# Fitting a minibinder to a Thermococcaceae RNA-binding protein

Lysine and arginine carry charged tips on flexible, partly oily stalks. This site, on an RNA-binding protein from Thermococcaceae, sets them among leucines, an isoleucine and a tyrosine on a mostly helical surface. A binder has to cover the greasy parts while leaving the charges either a partner or a route to water.

Target sequence: MPHLFIISYGNDAERKRIEYLLEKWSERAEISKLRGITFIIDTENVSEFAEELLSKLDPPSSDKVEVYHVKKEDLKSKVAPNKVELEYITNENPQIVRKLLRYILSKCNAYYVSSDDLSMTYGAYTKKGRVEIRIEIDEKSTNETQIVISLVGYGEVVEYMAKKLREELSLLL

Starting binder: QLVTITIRQVGDRFEVDVSVADAPAYPKHIRSFREDIREANELYAGDVDRLRAQVEALADAFGDLMEERIRARLRQ

Co-folded model of the target and the binder:
């Protein structure tokens, strides 16, 4: 059963203790950190969690903690992000394609976020906002490289970045 | 070598000289790179450390790209 916690901690030591508690409970609960000292915990053992949380505060006080029962359907954002996908097929080899995309990402001041076996994810701050950029490069055959670029963000930033990437790729690819 | 990029600091701005083997084959790439350097000087005016980092990142990535393209073409 999910609960929203809002905590008024007095110092950085209390903040760190709360963060360690959340890490401990991450194996037993689904935890969503929101902002600052606000998080959602979904557990069958919310009373046990709340007792441990209060024990990490100095002084322990119910005035430092606000707790609200929430529904899973109420946890979804009412404002959905925009998403655009760009697909390209080229006869360039994948090594050239990777270096081209690295250059284009440098032009956007993109920063690395994560990667997995199939893709790499970057973030970029633009004058229109922050956009997430996910890139997949797949060699379909010796002379056929597929590029899939997925853009996610709020407001105008996704179309702004999509236009920029289309222009750069049409010029440089 | 195949690509040479020289970066000079002139006051609080950076100027870049670029030499690419077979430059006539890549006029759009070279023009795009020079425009990107100009834009960086404008965007980071007054922040020399960020400007230097951006110019060096652009030059490194562009040089690496062009060197690979030229080598791939020569292997054909």
């Amino acid at each position: 059963m999910p609960h929203l916690f809002i905590i008024s901690y007095g110092n950085d030591a209390e903040r760190k203790r709360i963060e360690y508690l959340l890490e401990k409970w991450s194996e037993r609960a689904e935890i969503s950190k929101l902002r600052g000292i606000t998080f959602i915990i979904d557990t069958e053992n919310v009373s046990e969690f709340a007792e441990e949380l209060l024990s990490k505060l100095d002084p322990p006080s119910s005035d430092k903690v606000e707790v609200y029962h929430v529904k899973k359907e109420d946890l979804k954002s009412k404002v959905a992000p925009n998403k655009v996908e760009l697909e390209y097929i080229t006869n360039e080899n994948p090594q050239i394609v990777r270096k081209l995309l690295r250059y284009i990402l440098s032009k956007c001041n993109a920063y690395y976020v994560s990667s997995d076996d199939l893709s790499m994810t970057y973030g970029a701050y633009t004058k229109k906002g922050r956009v997430e950029i996910r890139i997949e490069i797949d060699e379909k055959s010796t002379n056929e490289t597929q590029i899939v670029i997925s853009l996610v963000g709020y407001g105008e930033v996704v179309e702004y970045m999509a236009k920029k990437l289309r222009e750069e790729l049409s010029l440089l690819l | 070598q195949l690509v040479t990029i020289t970066i000079r600091q002139v006051g609080d701005r950076f100027e870049v000289d670029v030499s690419v083997a077979d430059a006539p084959a890549y006029p759009k790439h070279i023009r795009s790179f020079r425009e990107d350097i100009r834009e960086a000087n404008e965007l980071y005016a007054g922040d020399v450390d960020r400007l230097r980092a951006q110019v060096e990142a652009l030059a490194d990535a562009f040089g690496d790209l062009m060197e690979e393209r030229i080598r791939a073409r020569l292997r054909q």

All structures and outcomes here are computed predictions, and none has been confirmed by experiment.

The binder has 76 residues, so every residue numbered above that belongs to the target, and all lower numbers here are the binder's. Two binder helices meet the site. Helix 1 reaches Tyr103, Lys107, Asn109, Leu171 and Leu172, while helix 2 runs along the stretch from Glu92 to Lys107. Each variant is made from the template, meaning the best design so far, and is compared with it.

1. Q54N/D60E/A61E ranks far worse. In the template's helix 2, Gln54 hydrogen-bonds to the backbone of Ser106, Asp60 forms a salt bridge with Arg102, and Ala61 rests against Tyr103. The variant has no reliable pose, so its contacts are unknown, though a charged glutamate plausibly fits poorly in alanine's small space.

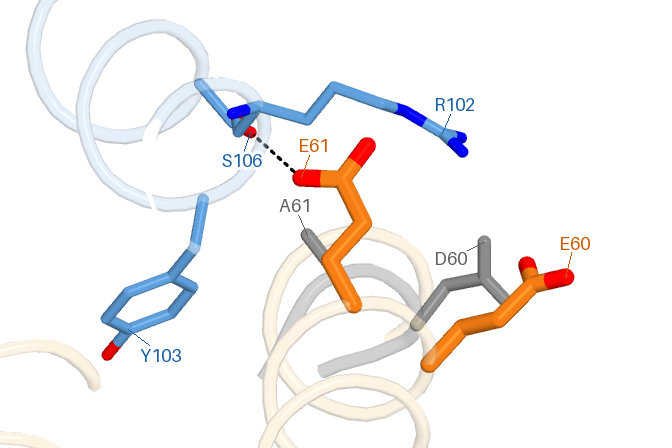
A61E and D60E beside target Arg102, Tyr103 and Ser106, with old side chains gray, new ones orange and target residues blue. These views use one predicted model apiece and draw its polar contacts as dashes; only those that persist from model to model count as bonds in the text.

2. K28N/E68R is predicted to bind much worse. Lys28 on helix 1 normally touches Leu171, while Glu68 on helix 2 lies against Gln95 and Ile96 and pairs with Lys99. No dependable complex emerges, but arginine would put a positive charge next to that lysine, making repulsion a reasonable suspect.

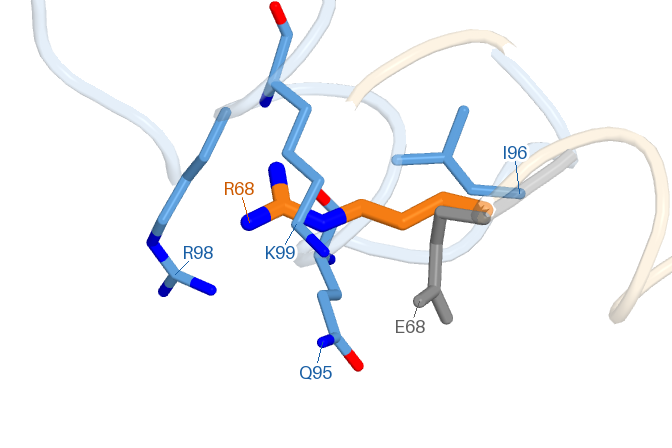
E68R laid onto the template's pose, with target Gln95, Ile96, Arg98 and Lys99.

3. L43Q/Y44R/E68M is expected to be a far weaker binder. Position 43 on helix 1 has no steady contact either way, and Arg44 loses the tyrosine's hydrogen bond to Asn109. Met68 keeps the glutamate's neighbors but cannot form its salt bridge. Hydrogen bonds from Ser32 to Lys107 and Gln54 to Ser106 also vanish, suggesting that packing alone cannot make up for these polar links.

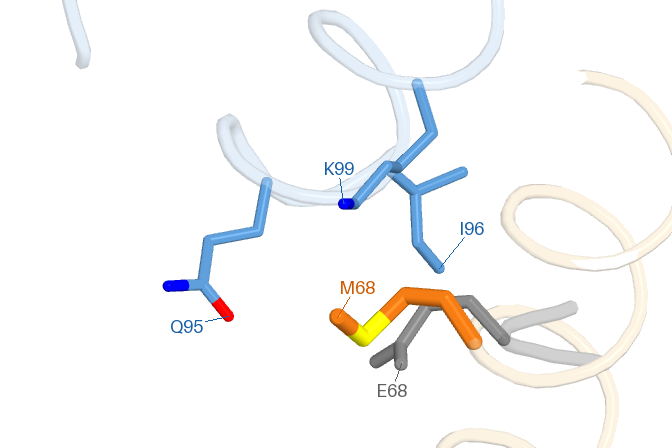
E68M with target Gln95, Ile96 and Lys99.

4. F33M/D60M ranks worse. Phe33 on helix 1 packs against Tyr103, which methionine only grazes. Met60 gives up the Arg102 salt bridge, and nearby Asp64 loses its hold on Lys99. Either the thinner packing or the missing charge pairs could be responsible.

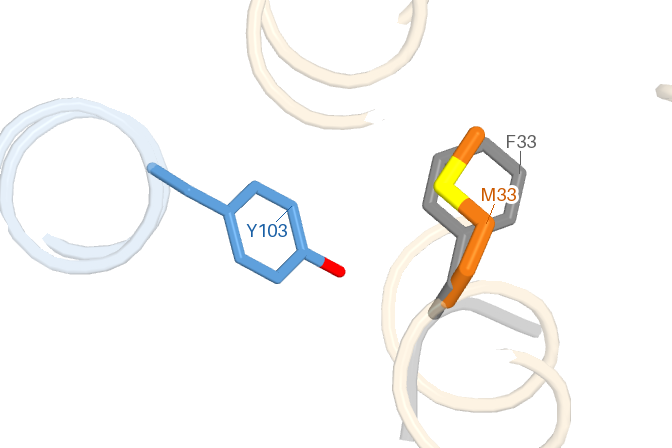
F33M beside target Tyr103.

5. K28F/A61F is predicted to weaken binding sharply. Large rings replace the lysine against Leu171 and the alanine against Tyr103. Crowding is possible, but the binder cannot be placed with confidence and the two effects cannot be separated.

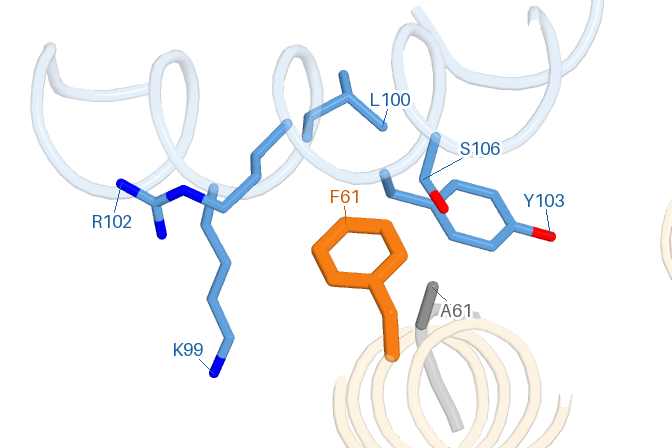
A61F among target Lys99, Leu100, Arg102, Tyr103 and Ser106.

6. L43F/A72T ranks about the same, so the template stays. Phe43, like leucine, finds no lasting partner. On helix 2, Ala72 just brushes Asn93 and Ile96, whereas threonine settles against Ile96. The added contact brings no evident net benefit.

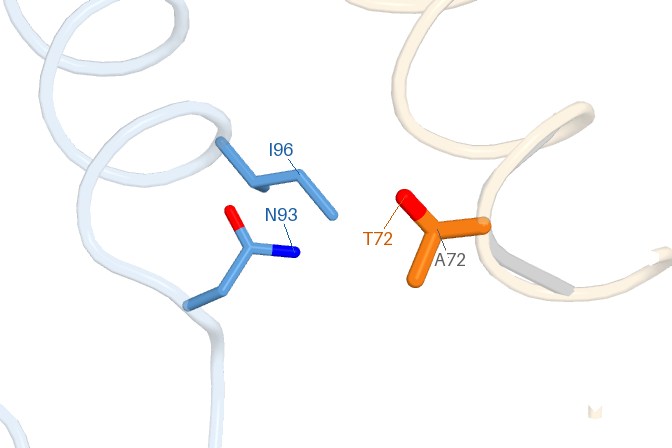
A72T near target Asn93 and Ile96.

7. With F62R/D64E/E68Q, predicted binding is far worse. In the template's helix 2, Phe62 meets Tyr103, Asp64 pairs with Lys99 and Arg102, and Glu68 pairs with Lys99. There is no trustworthy pose to inspect, but adding a positive charge while removing a negative one probably suits this basic patch badly.

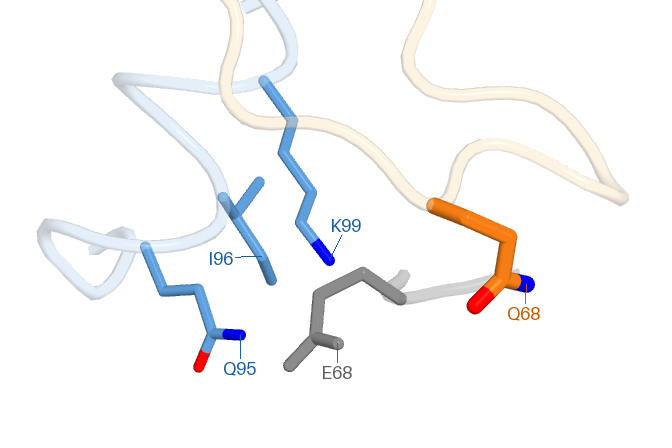
E68Q laid onto the template's pose, with target Gln95, Ile96 and Lys99.

8. H29M/E68N ranks far below the template. His29 on helix 1 touches Leu172 and hydrogen-bonds to its backbone, a bond methionine's side chain cannot reproduce. Asparagine at 68 is shorter than glutamate and lacks the charge to pair with Lys99. Both losses may matter, although the variant's placement is too uncertain to tell.

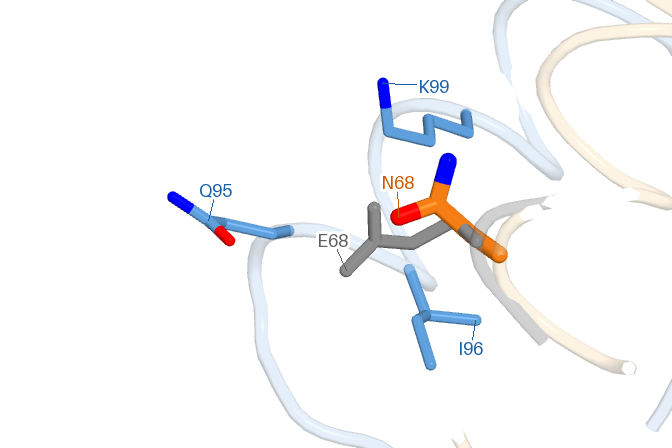
E68N with target Gln95, Ile96 and Lys99.

9. H29F/D60S is expected to be a weaker binder. Phe29 still touches Leu172 but drops the backbone hydrogen bond. Ser60 keeps a hydrogen bond to Arg102 in place of the salt bridge, and Asp64 disengages from Lys99. Poorer polar pairing is the likely cost.

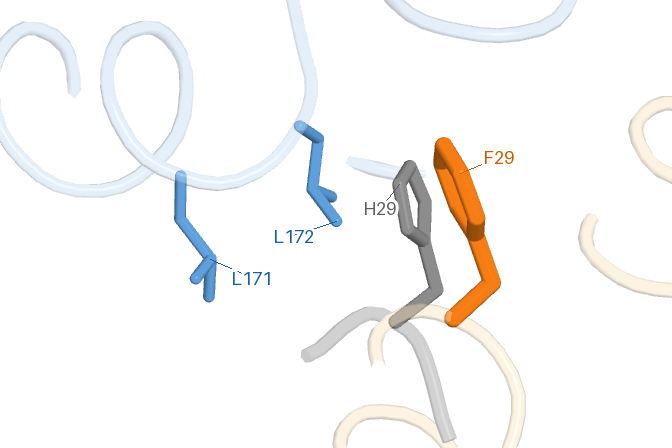
H29F beside target Leu171 and Leu172.

10. D60E/E68W/R69S is predicted to bind far worse. Glu60 preserves the Arg102 salt bridge, but Trp68 merely leans on Lys99, without the charge pair or the Gln95 and Ile96 contacts. On helix 2, Arg69 reaches Glu92, Ile96 and the Leu172 backbone, while serine scarcely reaches Ile96. His29 also loses its hydrogen bond. The damage probably centers on positions 68 and 69.

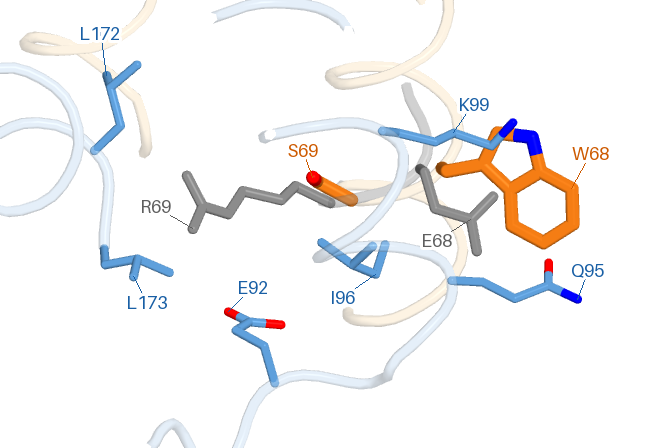
E68W and R69S with target Glu92, Gln95, Ile96, Lys99, Leu172 and Leu173.

11. H29R/D64T ranks much worse. It replaces the histidine bonded to Leu172 with a long, positive side chain and removes the acid shared by Lys99 and Arg102. Leaving those target charges less well paired could hurt, but no reliable pose supports a firmer explanation.

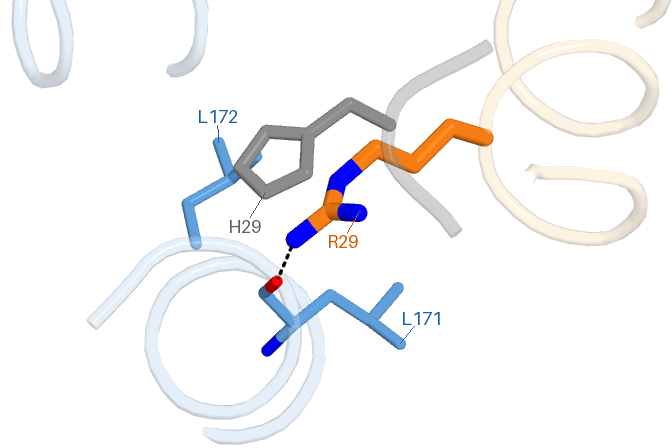
H29R beside target Leu171 and Leu172.

12. L43Q/R69M is predicted to strengthen binding and becomes the template. Gln43 makes no steady contact. Met69 keeps the packing against Ile96 while surrendering arginine's salt bridge to Glu92 and hydrogen bond to the Leu172 backbone. Perhaps an uncharged chain suits this oily spot because it sheds water more cheaply, though neither mutation is tested alone.

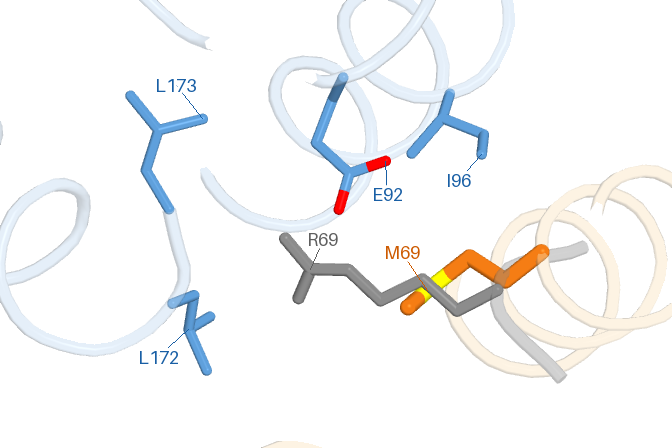
R69M with target Glu92, Ile96, Leu172 and Leu173.

13. V18L/R31A/A57N ranks better, and all three mutations are carried forward. Ala57 on helix 2 hardly reaches Ser106, whereas asparagine's amide hydrogen-bonds to it. That is the most visible explanation. Positions 18 on strand 2 and 31 on helix 1 have no steady target contact before or after, but could contribute indirectly.

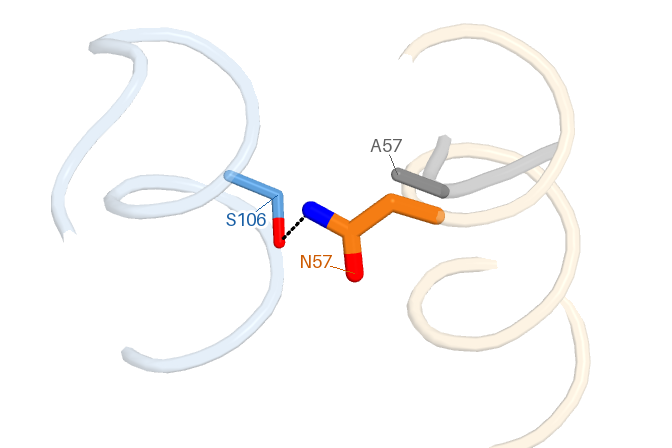
A57N beside target Ser106.

14. F33V/Q54L is predicted to bind worse. Val33 still touches Tyr103 and adds a backbone hydrogen bond to it, while Ser32 switches its bond from Lys107 to Tyr103. Leu54 loses glutamine's bond to the Ser106 backbone and only skims Ser106 and Asn109. A hydrocarbon seems a poor match for this polar edge.

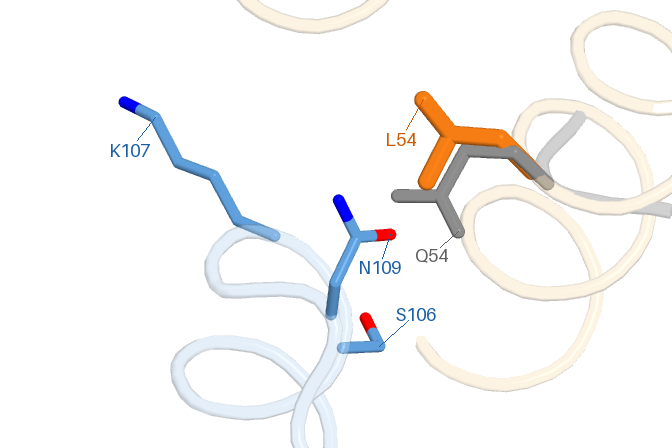
Q54L near target Ser106, Lys107 and Asn109.

15. A61F/M69L ranks worse. Leu69 retains methionine's contact with Ile96. Phe61 touches Ser106 as well as alanine's current neighbors, Arg102 and Tyr103, but both Asp60 and Asp64 lose their salt bridges to Arg102. The ring appears to disturb that pairing, consistent with the crowding suspected in variant 5.

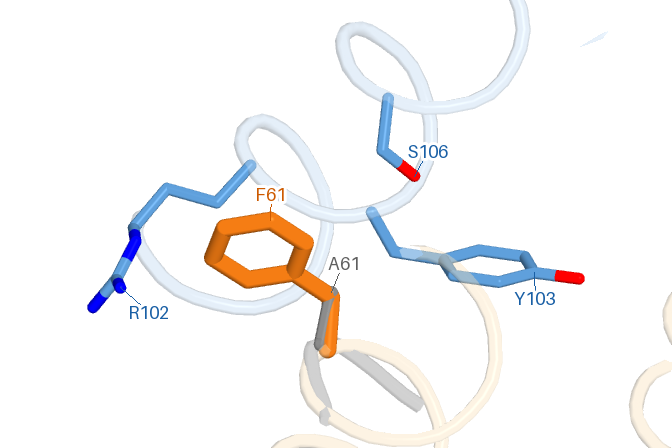
A61F with target Arg102, Tyr103 and Ser106.

16. D17A/S32H/E35S leaves predicted binding about unchanged and is not kept. Positions 17 on strand 2 and 35 on helix 1 have no steady partners in either form. His32 trades serine's hydrogen bond to Lys107 for one to Glu168, plus packing against Leu171 and Leu172. Tyr103 gains contact with Leu58 and loses it with Leu65. These exchanges may simply cancel.

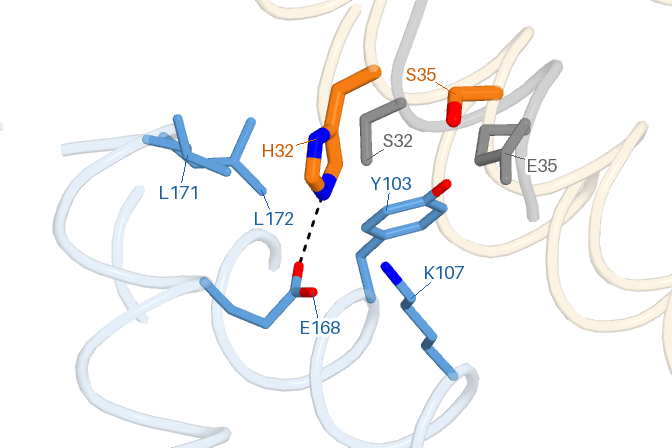
S32H and E35S with target Tyr103, Lys107, Glu168, Leu171 and Leu172.

17. D36A/F62M is expected to be a stronger binder and is adopted. Ala36 on helix 1 still touches Lys107, without aspartate's salt bridge to it or hydrogen bond to Tyr103. Met62 takes over phenylalanine's packing against Tyr103. Ser32 turns from Lys107 to bond with Tyr103, and Gln43 bonds to Asn109, while His29's hydrogen bond and Phe33's packing are lost. A smaller residue and a more flexible one may let the helices settle around the tyrosine, but such mixed changes do not clearly explain the gain.

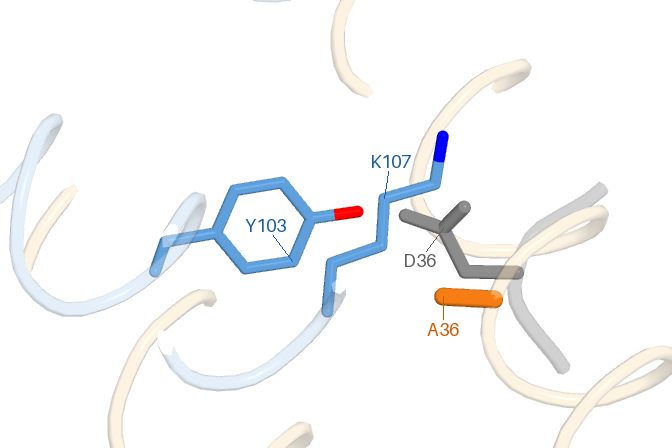
D36A beside target Tyr103 and Lys107.

Variant 17 is the best design overall. It carries V18L/R31A/D36A/L43Q/A57N/F62M/R69M, ranks far better than the start, and has a confidently predicted interface.

Final binder: QLVTITIRQVGDRFEVDLSVADAPAYPKHIASFREAIREANEQYAGDVDRLRAQVENLADAMGDLMEEMIRARLRQ

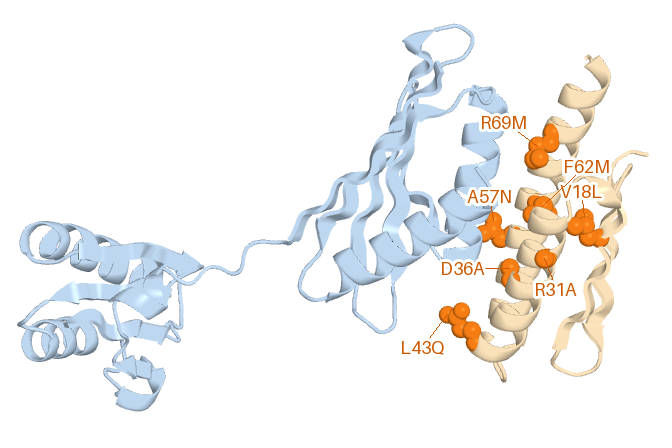
The final complex, with the target pale blue, the binder pale orange and side chains that differ from the start as orange spheres.

The predictions favor acids facing the target's Lys99 and Arg102, supplied by binder Asp64 and Glu68. Every variant that replaces either ranks far worse, though always alongside other mutations. Next to these charges they favor modest nonpolar side chains: a small Ala61 against Arg102 and Tyr103, Met62 on Tyr103, Leu65 on Leu100, Met69 on Ile96, and Ala36 and Leu58 along Lys107.

Around that core, the favored side chains are neutral hydrogen bonders: Ser32 for Tyr103, Gln54 and Asn57 for Ser106, and Gln43 and Tyr44 for Asn109. Lys28 and His29 cover Leu171 and Leu172. The rankings argue against bulk at 61, a greasy residue at 54, and loss of negative charge at 60, 64 or 68. Salt bridges to Glu92 and Lys107 appear dispensable, whereas those to Lys99 and Arg102 are the ones the predictions favor keeping.